The target is an Hpt domain-containing protein from Chitinophagaceae.

Target sequence: MKNLNTHTPPFIVAPARELYDLSMLEEMDDAEYLHEMLAILLREAPKDLKEMKEALLVGNIDLVCQKAHKLKSSAGIIQAEKLVTIVDDIEVMGKNGATFNQLLCFIDNAALEYSCIEKALKIHLPELK

Starting binder sequence: EEEEESEEEDEELVRYLKRRLTSIFEMVTRYPNDEDTLKDLMKEMDDIRKQLQELDEETRDRLISLFFDVFYKLLKAKPNLRKSRRRRRRR

Computed backbone of the complex, before any changes:
Amino acid sequence: MKNLNTHTPPFIVAPARELYDLSMLEEMDDAEYLHEMLAILLREAPKDLKEMKEALLVGNIDLVCQKAHKLKSSAGIIQAEKLVTIVDDIEVMGKNGATFNQLLCFIDNAALEYSCIEKALKIHLPELK
Amino acid sequence: EEEEESEEEDEELVRYLKRRLTSIFEMVTRYPNDEDTLKDLMKEMDDIRKQLQELDEETRDRLISLFFDVFYKLLKAKPNLRKSRRRRRRR
Repeated sequence: MKNLNTHTPPFIVAPARELYDLSMLEEMDDAEYLHEMLAILLREAPKDLKEMKEALLVGNIDLVCQKAHKLKSSAGIIQAEKLVTIVDDIEVMGKNGATFNQLLCFIDNAALEYSCIEKALKIHLPELK
Repeated sequence: EEEEESEEEDEELVRYLKRRLTSIFEMVTRYPNDEDTLKDLMKEMDDIRKQLQELDEETRDRLISLFFDVFYKLLKAKPNLRKSRRRRRRR
């Protein structure tokens, strides 16, 4: 038997609707406002993820939790339930003394999920660029 | 001293905006089904957003999490415009 470890992780291609849902923002019936709120989210979320990881590297768990909470609020606006769950877990784990490796794993998962959301948003709403 | 006065003005603006956001949050909690109130609060949130954009990044960053928390609460509270019957519009 050649190579017992032939398992490769499947790439995940999720429909845009499973990544986020803009219905709450769309109910405002104000496309400019929706666009501006999404622009803020796209600007702030990568900074939150970067700062969250940097805070972990220096052992500032309070700041990790603060940035996770901020990102949770942003993700909630677009109903990105998977990202909300991941960053909520980061906040809870940080308050309960999770290890560096546990927190790092979840922060990297949050960054990956956000990357998928960002790509899908820019495809769905190309004017966001 | 000029720097000290500028910092005091920024701190006063931050406290003011926090009070506005907290008040909106409380009003949404108390009047979650009052559509006219919620529409007025949404306009107030847009005004606060514009004021946040005028702040430097560090000062804005201190408020943006609260802003998103309040905004999310407000969006969830709307009486569900998707299911509301549409009113005829005058021309």

Every structure and every shift in binding described here comes from computation, not from measurement.

## Variant 1: P79→K

When P79→K is introduced into the binder, the predicted complex is tighter. The proline, in the binder's third helix, makes no lasting contact with the target. Lysine lies against target M24 and hydrogen-bonds to target Q79, while the binder's L75 picks up target I77. Lysine probably suits this spot because it offers a hydrocarbon stem to the methionine and a polar tip to the glutamine; removing a proline may also steady the helix. This variant becomes the working design.

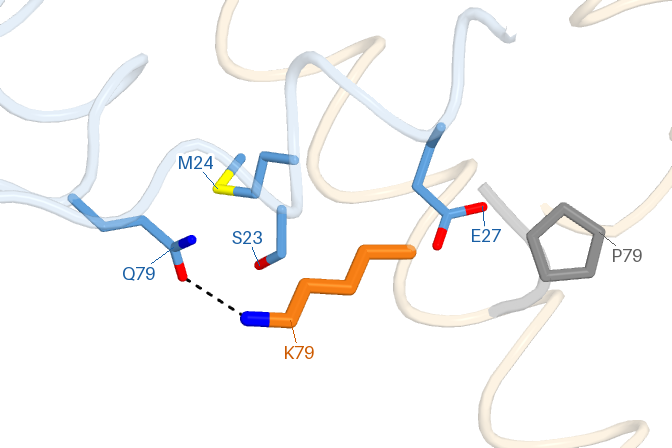
P79→K near target S23, M24, E27 and Q79, with the old binder laid onto the new pose, the old side chain gray, the new one orange and target residues blue. Each close-up shows one of several predicted models, with close polar atoms joined by dashes; the text counts only contacts that most of the models share.

## Variant 2: D46→G/S65→I

Predicted affinity following D46→G/S65→I turns out lower. In the binder's second helix, D46 rests against target Y33 and shares a backbone hydrogen bond with it, and glycine keeps neither interaction. In the third helix, isoleucine meets target K70 just as serine does. The lost grip on Y33 is a plausible cause, but the two changes cannot be separated, and neither is kept.

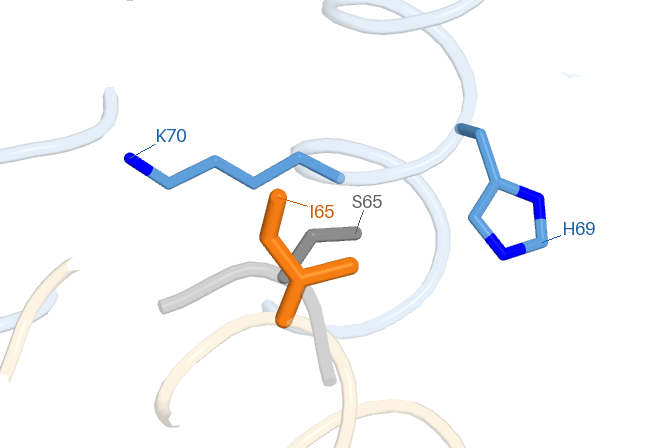
S65→I beside target H69 and K70.

## Variant 3: F71→Y

The F71→Y substitution reduces predicted affinity for the target. The binder's F71 sits in a hydrophobic patch formed by target L25, M28, Y33, M37 and I77. Tyrosine gains a hydrogen bond to Y33 but loses M28, and the binder's neighboring Y72 lets go of I77. I read this as a hydroxyl disturbing a close nonpolar fit by more than its hydrogen bond repays. Phenylalanine stays.

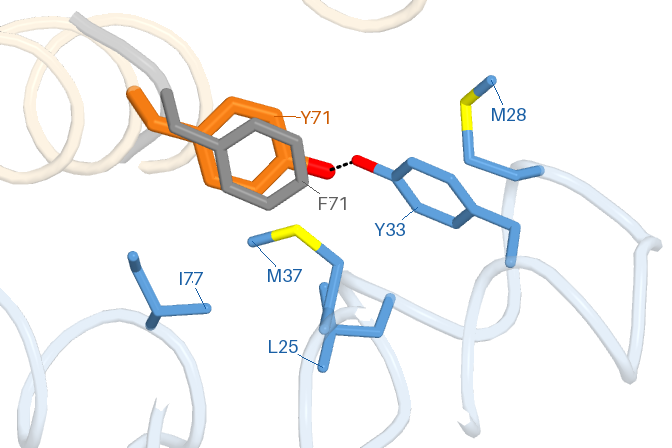
F71→Y among target L25, M28, Y33, M37 and I77.

## Variant 4: F68→Y/L75→I

Relative to the working design, F68→Y/L75→I makes the modelled interaction weaker. Tyrosine at binder position 68 keeps target M37 and I77 but trades I40 and K70 for S73 and S74. Isoleucine at 75 keeps target M24 and moves from I77 toward E27 and M28.

The binder gains a salt bridge from D61 to target K70, and its K78 and K79 engage target E27, but K79 loses its hydrogen bond to target Q79. The helix seems to sit differently, and either change could be responsible. Both are dropped.

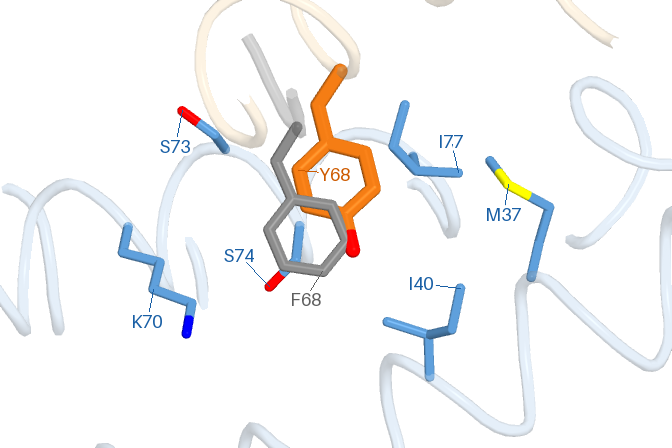
F68→Y with target M37, I40, K70, S73, S74 and I77.

## Variant 5: F68→L

In our computational screen, F68→L is predicted to strengthen binding considerably. The binder's phenylalanine presses against target M37, I40, K70 and I77, whereas leucine only grazes those residues along with L41, S73 and S74. Lighter contact does not itself explain so large a gain. Possibly the aromatic ring is too bulky here, and leucine lets the helix settle while keeping the site nonpolar. L68 joins K79 in the working design.

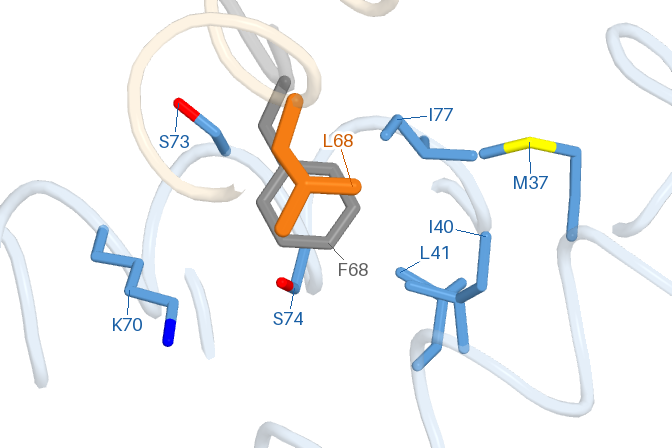
F68→L surrounded by target M37, I40, L41, K70, S73, S74 and I77.

## Variant 6: D46→V/K76→H

With D46→V/K76→H, the computed complex is much weaker. Valine still touches target Y33 and removes the binder's unfavorable charge near target D30, but the backbone hydrogen bond to Y33 goes. Histidine at 76, like lysine, only brushes target M24. The binder's L68 gains target I77, yet its M42 and Q53 lose hydrogen bonds to target Y33 and E36. That suggests a loosened second helix, although position 76 cannot be cleared of blame. The working design stands.

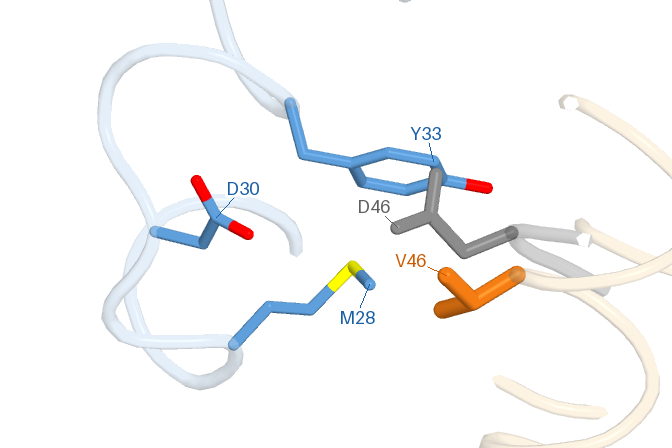
D46→V near target M28, D30 and Y33.

## Variant 7: R49→K/Y72→L

Affinity following R49→K/Y72→L is predicted to be higher. Lysine in the binder's second helix keeps arginine's contacts with target Y33, E36 and I40 and adds a salt bridge to E36. Leucine in the third helix covers target S73, G76 and I77, as tyrosine does. The binder's Q53 leaves E36 to lie against target I40 and hydrogen-bond to R43, while its D46 comes near the like charge of E36.

The salt bridge is an attractive explanation, but a better fit at 72 could matter as much. Both changes are carried forward.

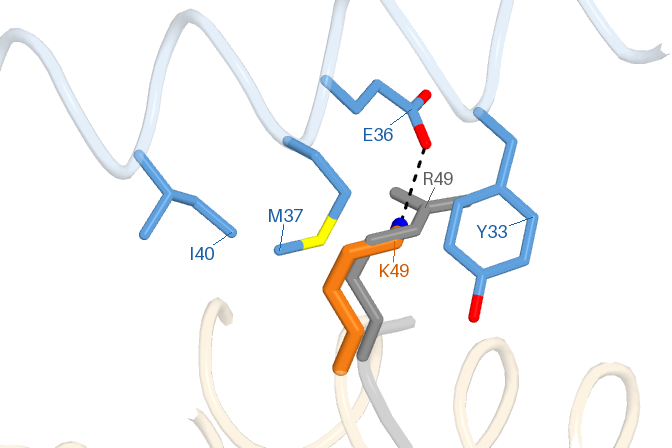
R49→K alongside target Y33, E36, M37 and I40.

## Variant 8: S65→V/F71→Y

The S65→V/F71→Y pair sharply reduces predicted affinity. The complex can no longer be modelled reliably, so I cannot say what becomes of the binder's contact with target K70 at position 65 or with the hydrophobic patch at 71. F71→Y was already unfavorable alone, and valine, a poor helix former, may compound the problem. Neither is retained.

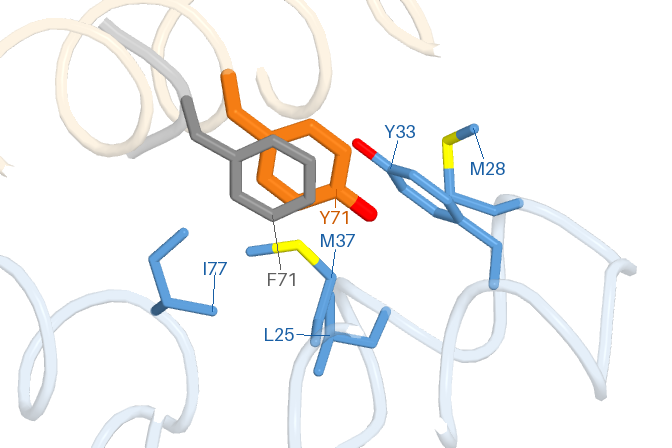
F71→Y with target L25, M28, Y33, M37 and I77.

## Variant 9: S65→A

Compared with the working design, S65→A leaves the predicted interaction about as strong. Alanine touches target K70 as serine does, so the binder's hydroxyl appears dispensable. A small residue seems sufficient here; the larger isoleucine and valine fared poorly, though only in combination with other changes. S65 remains.

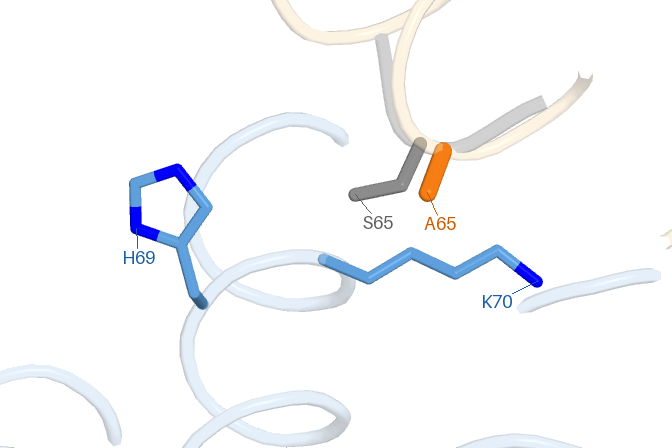
S65→A next to target H69 and K70.

## Variant 10: M42→G/K78→Y

The computation predicts that M42→G/K78→Y weakens binding. The binder's M42 lies against target M28 and Y33, with a backbone hydrogen bond to Y33, while glycine hardly reaches either. Tyrosine at 78 makes fuller contact with target E27 than lysine does and also reaches M28. That methionine gains the binder's L75 but loses F71. The new packing may not make up for an emptied position 42 and a more flexible second helix, although neither change is tested alone. Both are set aside.

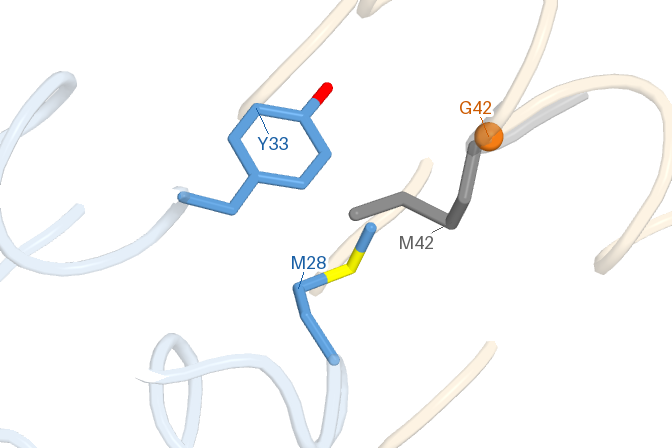
M42→G beside target M28 and Y33.

## Variant 11: F25→K

When F25→K is introduced, the modelled complex is essentially no tighter or weaker. This position is in the binder's first helix, and neither side chain holds a contact with the target. The binder's D69 loses its hydrogen bonds to target H69 and S73, with no evident direct link to the change, which hints that those bonds are not decisive. F25 is kept.

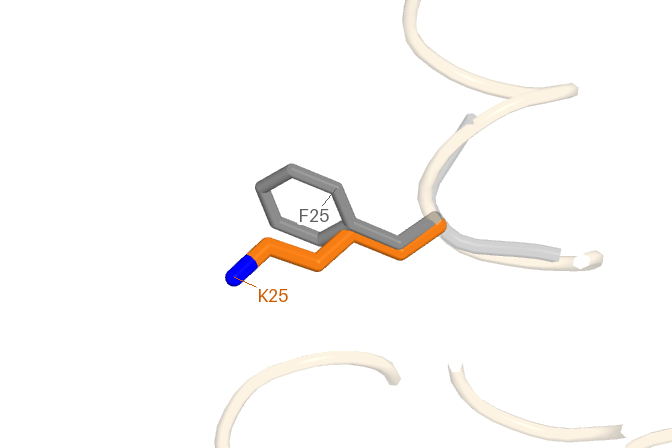
F25→K, with no target residue close enough to be drawn.

## Variant 12: L72→I

Computed affinity following L72→I turns out far lower. The binder's leucine lies over target S73, G76 and I77, but with isoleucine no dependable arrangement of the complex emerges. Since the two are isomers, shape is the likely issue. Target G76 has no side chain and allows a close approach, which branching next to the binder's backbone may obstruct. Leucine stays.

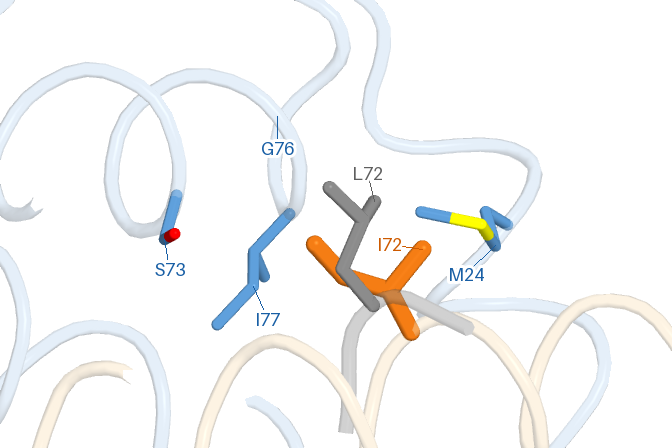
L72→I near target M24, S73, G76 and I77.

## Variant 13: K49→I/L72→M

The K49→I/L72→M combination is predicted to reduce affinity greatly. Isoleucine at binder position 49 retains only target I40, giving up Y33 and E36 along with the salt bridge. Methionine at 72 keeps target G76 and I77 but loses S73. Both helices thus give up contacts, and I cannot apportion the cost between them. The working design keeps K49 and L72.

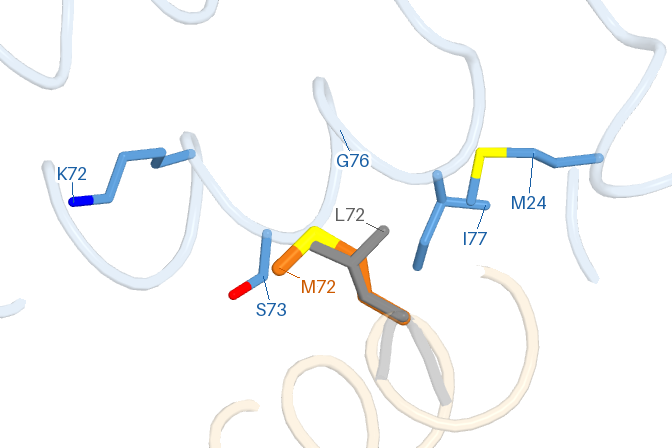
L72→M with target M24, K72, S73, G76 and I77.

## Variant 14: D61→N

Against the working design, D61→N makes the predicted interaction neither appreciably stronger nor weaker. The binder's aspartate forms a salt bridge with target K47 but also sits near the negative E44. Asparagine removes both the attraction and the repulsion, leaving a faint contact with K47, and the effects plausibly cancel. D61 is retained.

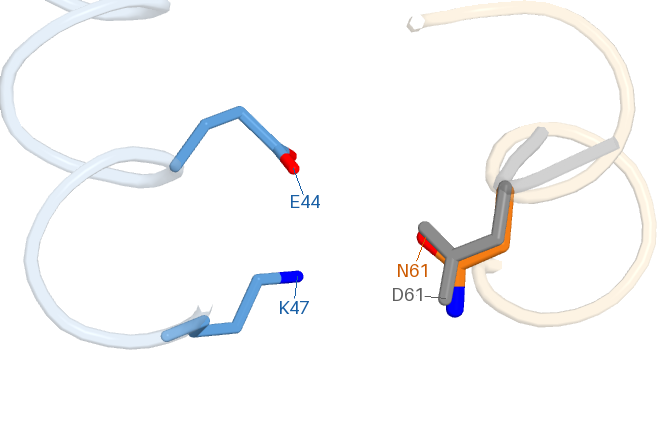
D61→N near target E44 and K47.

## Variant 15: R82→A

In the screen, R82→A is predicted to leave binding about unchanged. The binder's arginine lies along target E27 and forms a salt bridge with it, whereas alanine scarcely reaches it. An ion pair at the rim of an interface competes with water, which may be why this one adds so little. The change is not adopted.

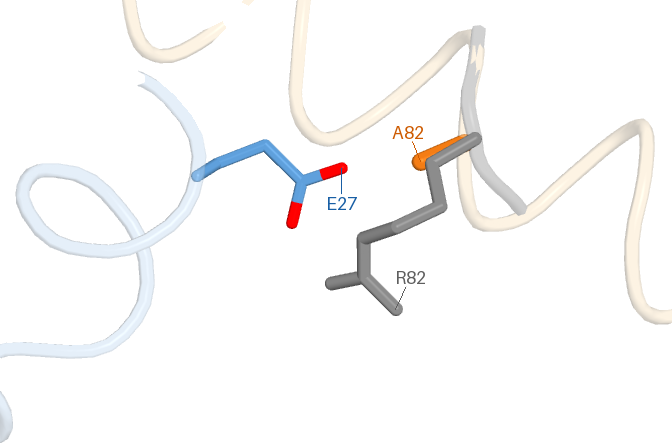
R82→A beside target E27.

## Variant 16: L68→V

Once L68→V is introduced, the predicted complex is far weaker. In the working design, the binder's leucine contacts target K70 and I77; valine keeps I77 but exchanges K70 for S73. The second helix shifts too, with binder M42 losing its backbone hydrogen bond to target Y33, Q53 leaving I40, and D46 moving away from D30. Given the earlier phenylalanine and tyrosine, this site seems to need an intermediate size, with valine too short or branched too near the backbone. L68 stays.

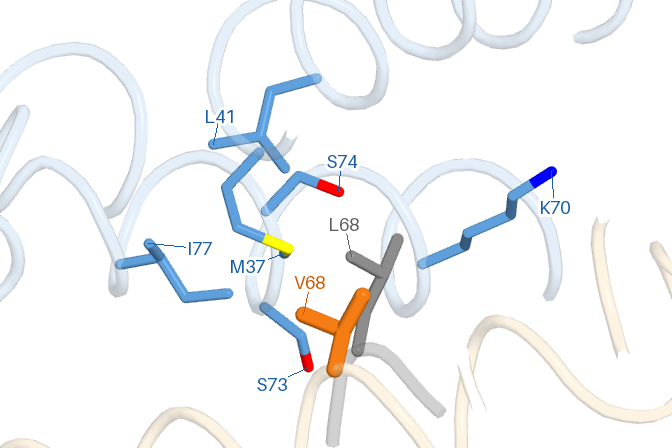
L68→V among target M37, L41, K70, S73, S74 and I77.

## The final design

The best design overall is variant 7, which carries R49→K/F68→L/Y72→L/P79→K. It is predicted to bind far better than the starting binder, and its interface is modelled with confidence.

Final binder sequence: EEEEESEEEDEELVRYLKRRLTSIFEMVTRYPNDEDTLKDLMKEMDDIKKQLQELDEETRDRLISLFLDVFLKLLKAKKNLRKSRRRRRRR

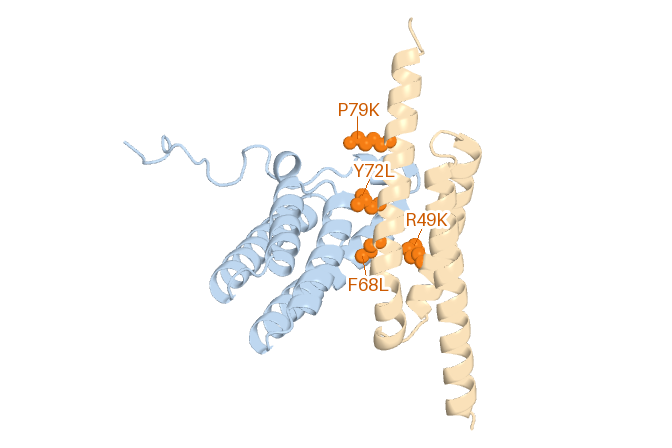
The whole final complex, with the target pale blue, the binder pale orange and side chains that differ from the start as orange spheres.

## What this target wants

The predictions favor a closely fitted nonpolar face on the binder's third helix. That means leucine at 68 against target K70 and I77, phenylalanine at 71 in the patch of L25, M28, Y33, M37 and I77, and leucine at 72 over S73, G76 and I77. Binder L75 extends this face to target M24, and a lysine at 79 is favored for reaching both M24 and target Q79.

On the second helix, the favored design holds target Y33 with M42, D46 and K49, the lysine also pairing with target E36. These preferences are less certain, because each was tested alongside another change. Binder positions 25, 61 and 82 tolerate the replacements tried, and serine or alanine serves at 65.

The predictions argue against an aromatic ring or valine at 68, a hydroxyl on the ring at 71, and isoleucine at 72. More tentatively, they discourage glycine at 42 or 46, valine at 46, loss of the charge at 49, and β-branched residues at 65. Throughout, the fit of the central hydrophobic side chains appears to count for more than salt bridges at the rim.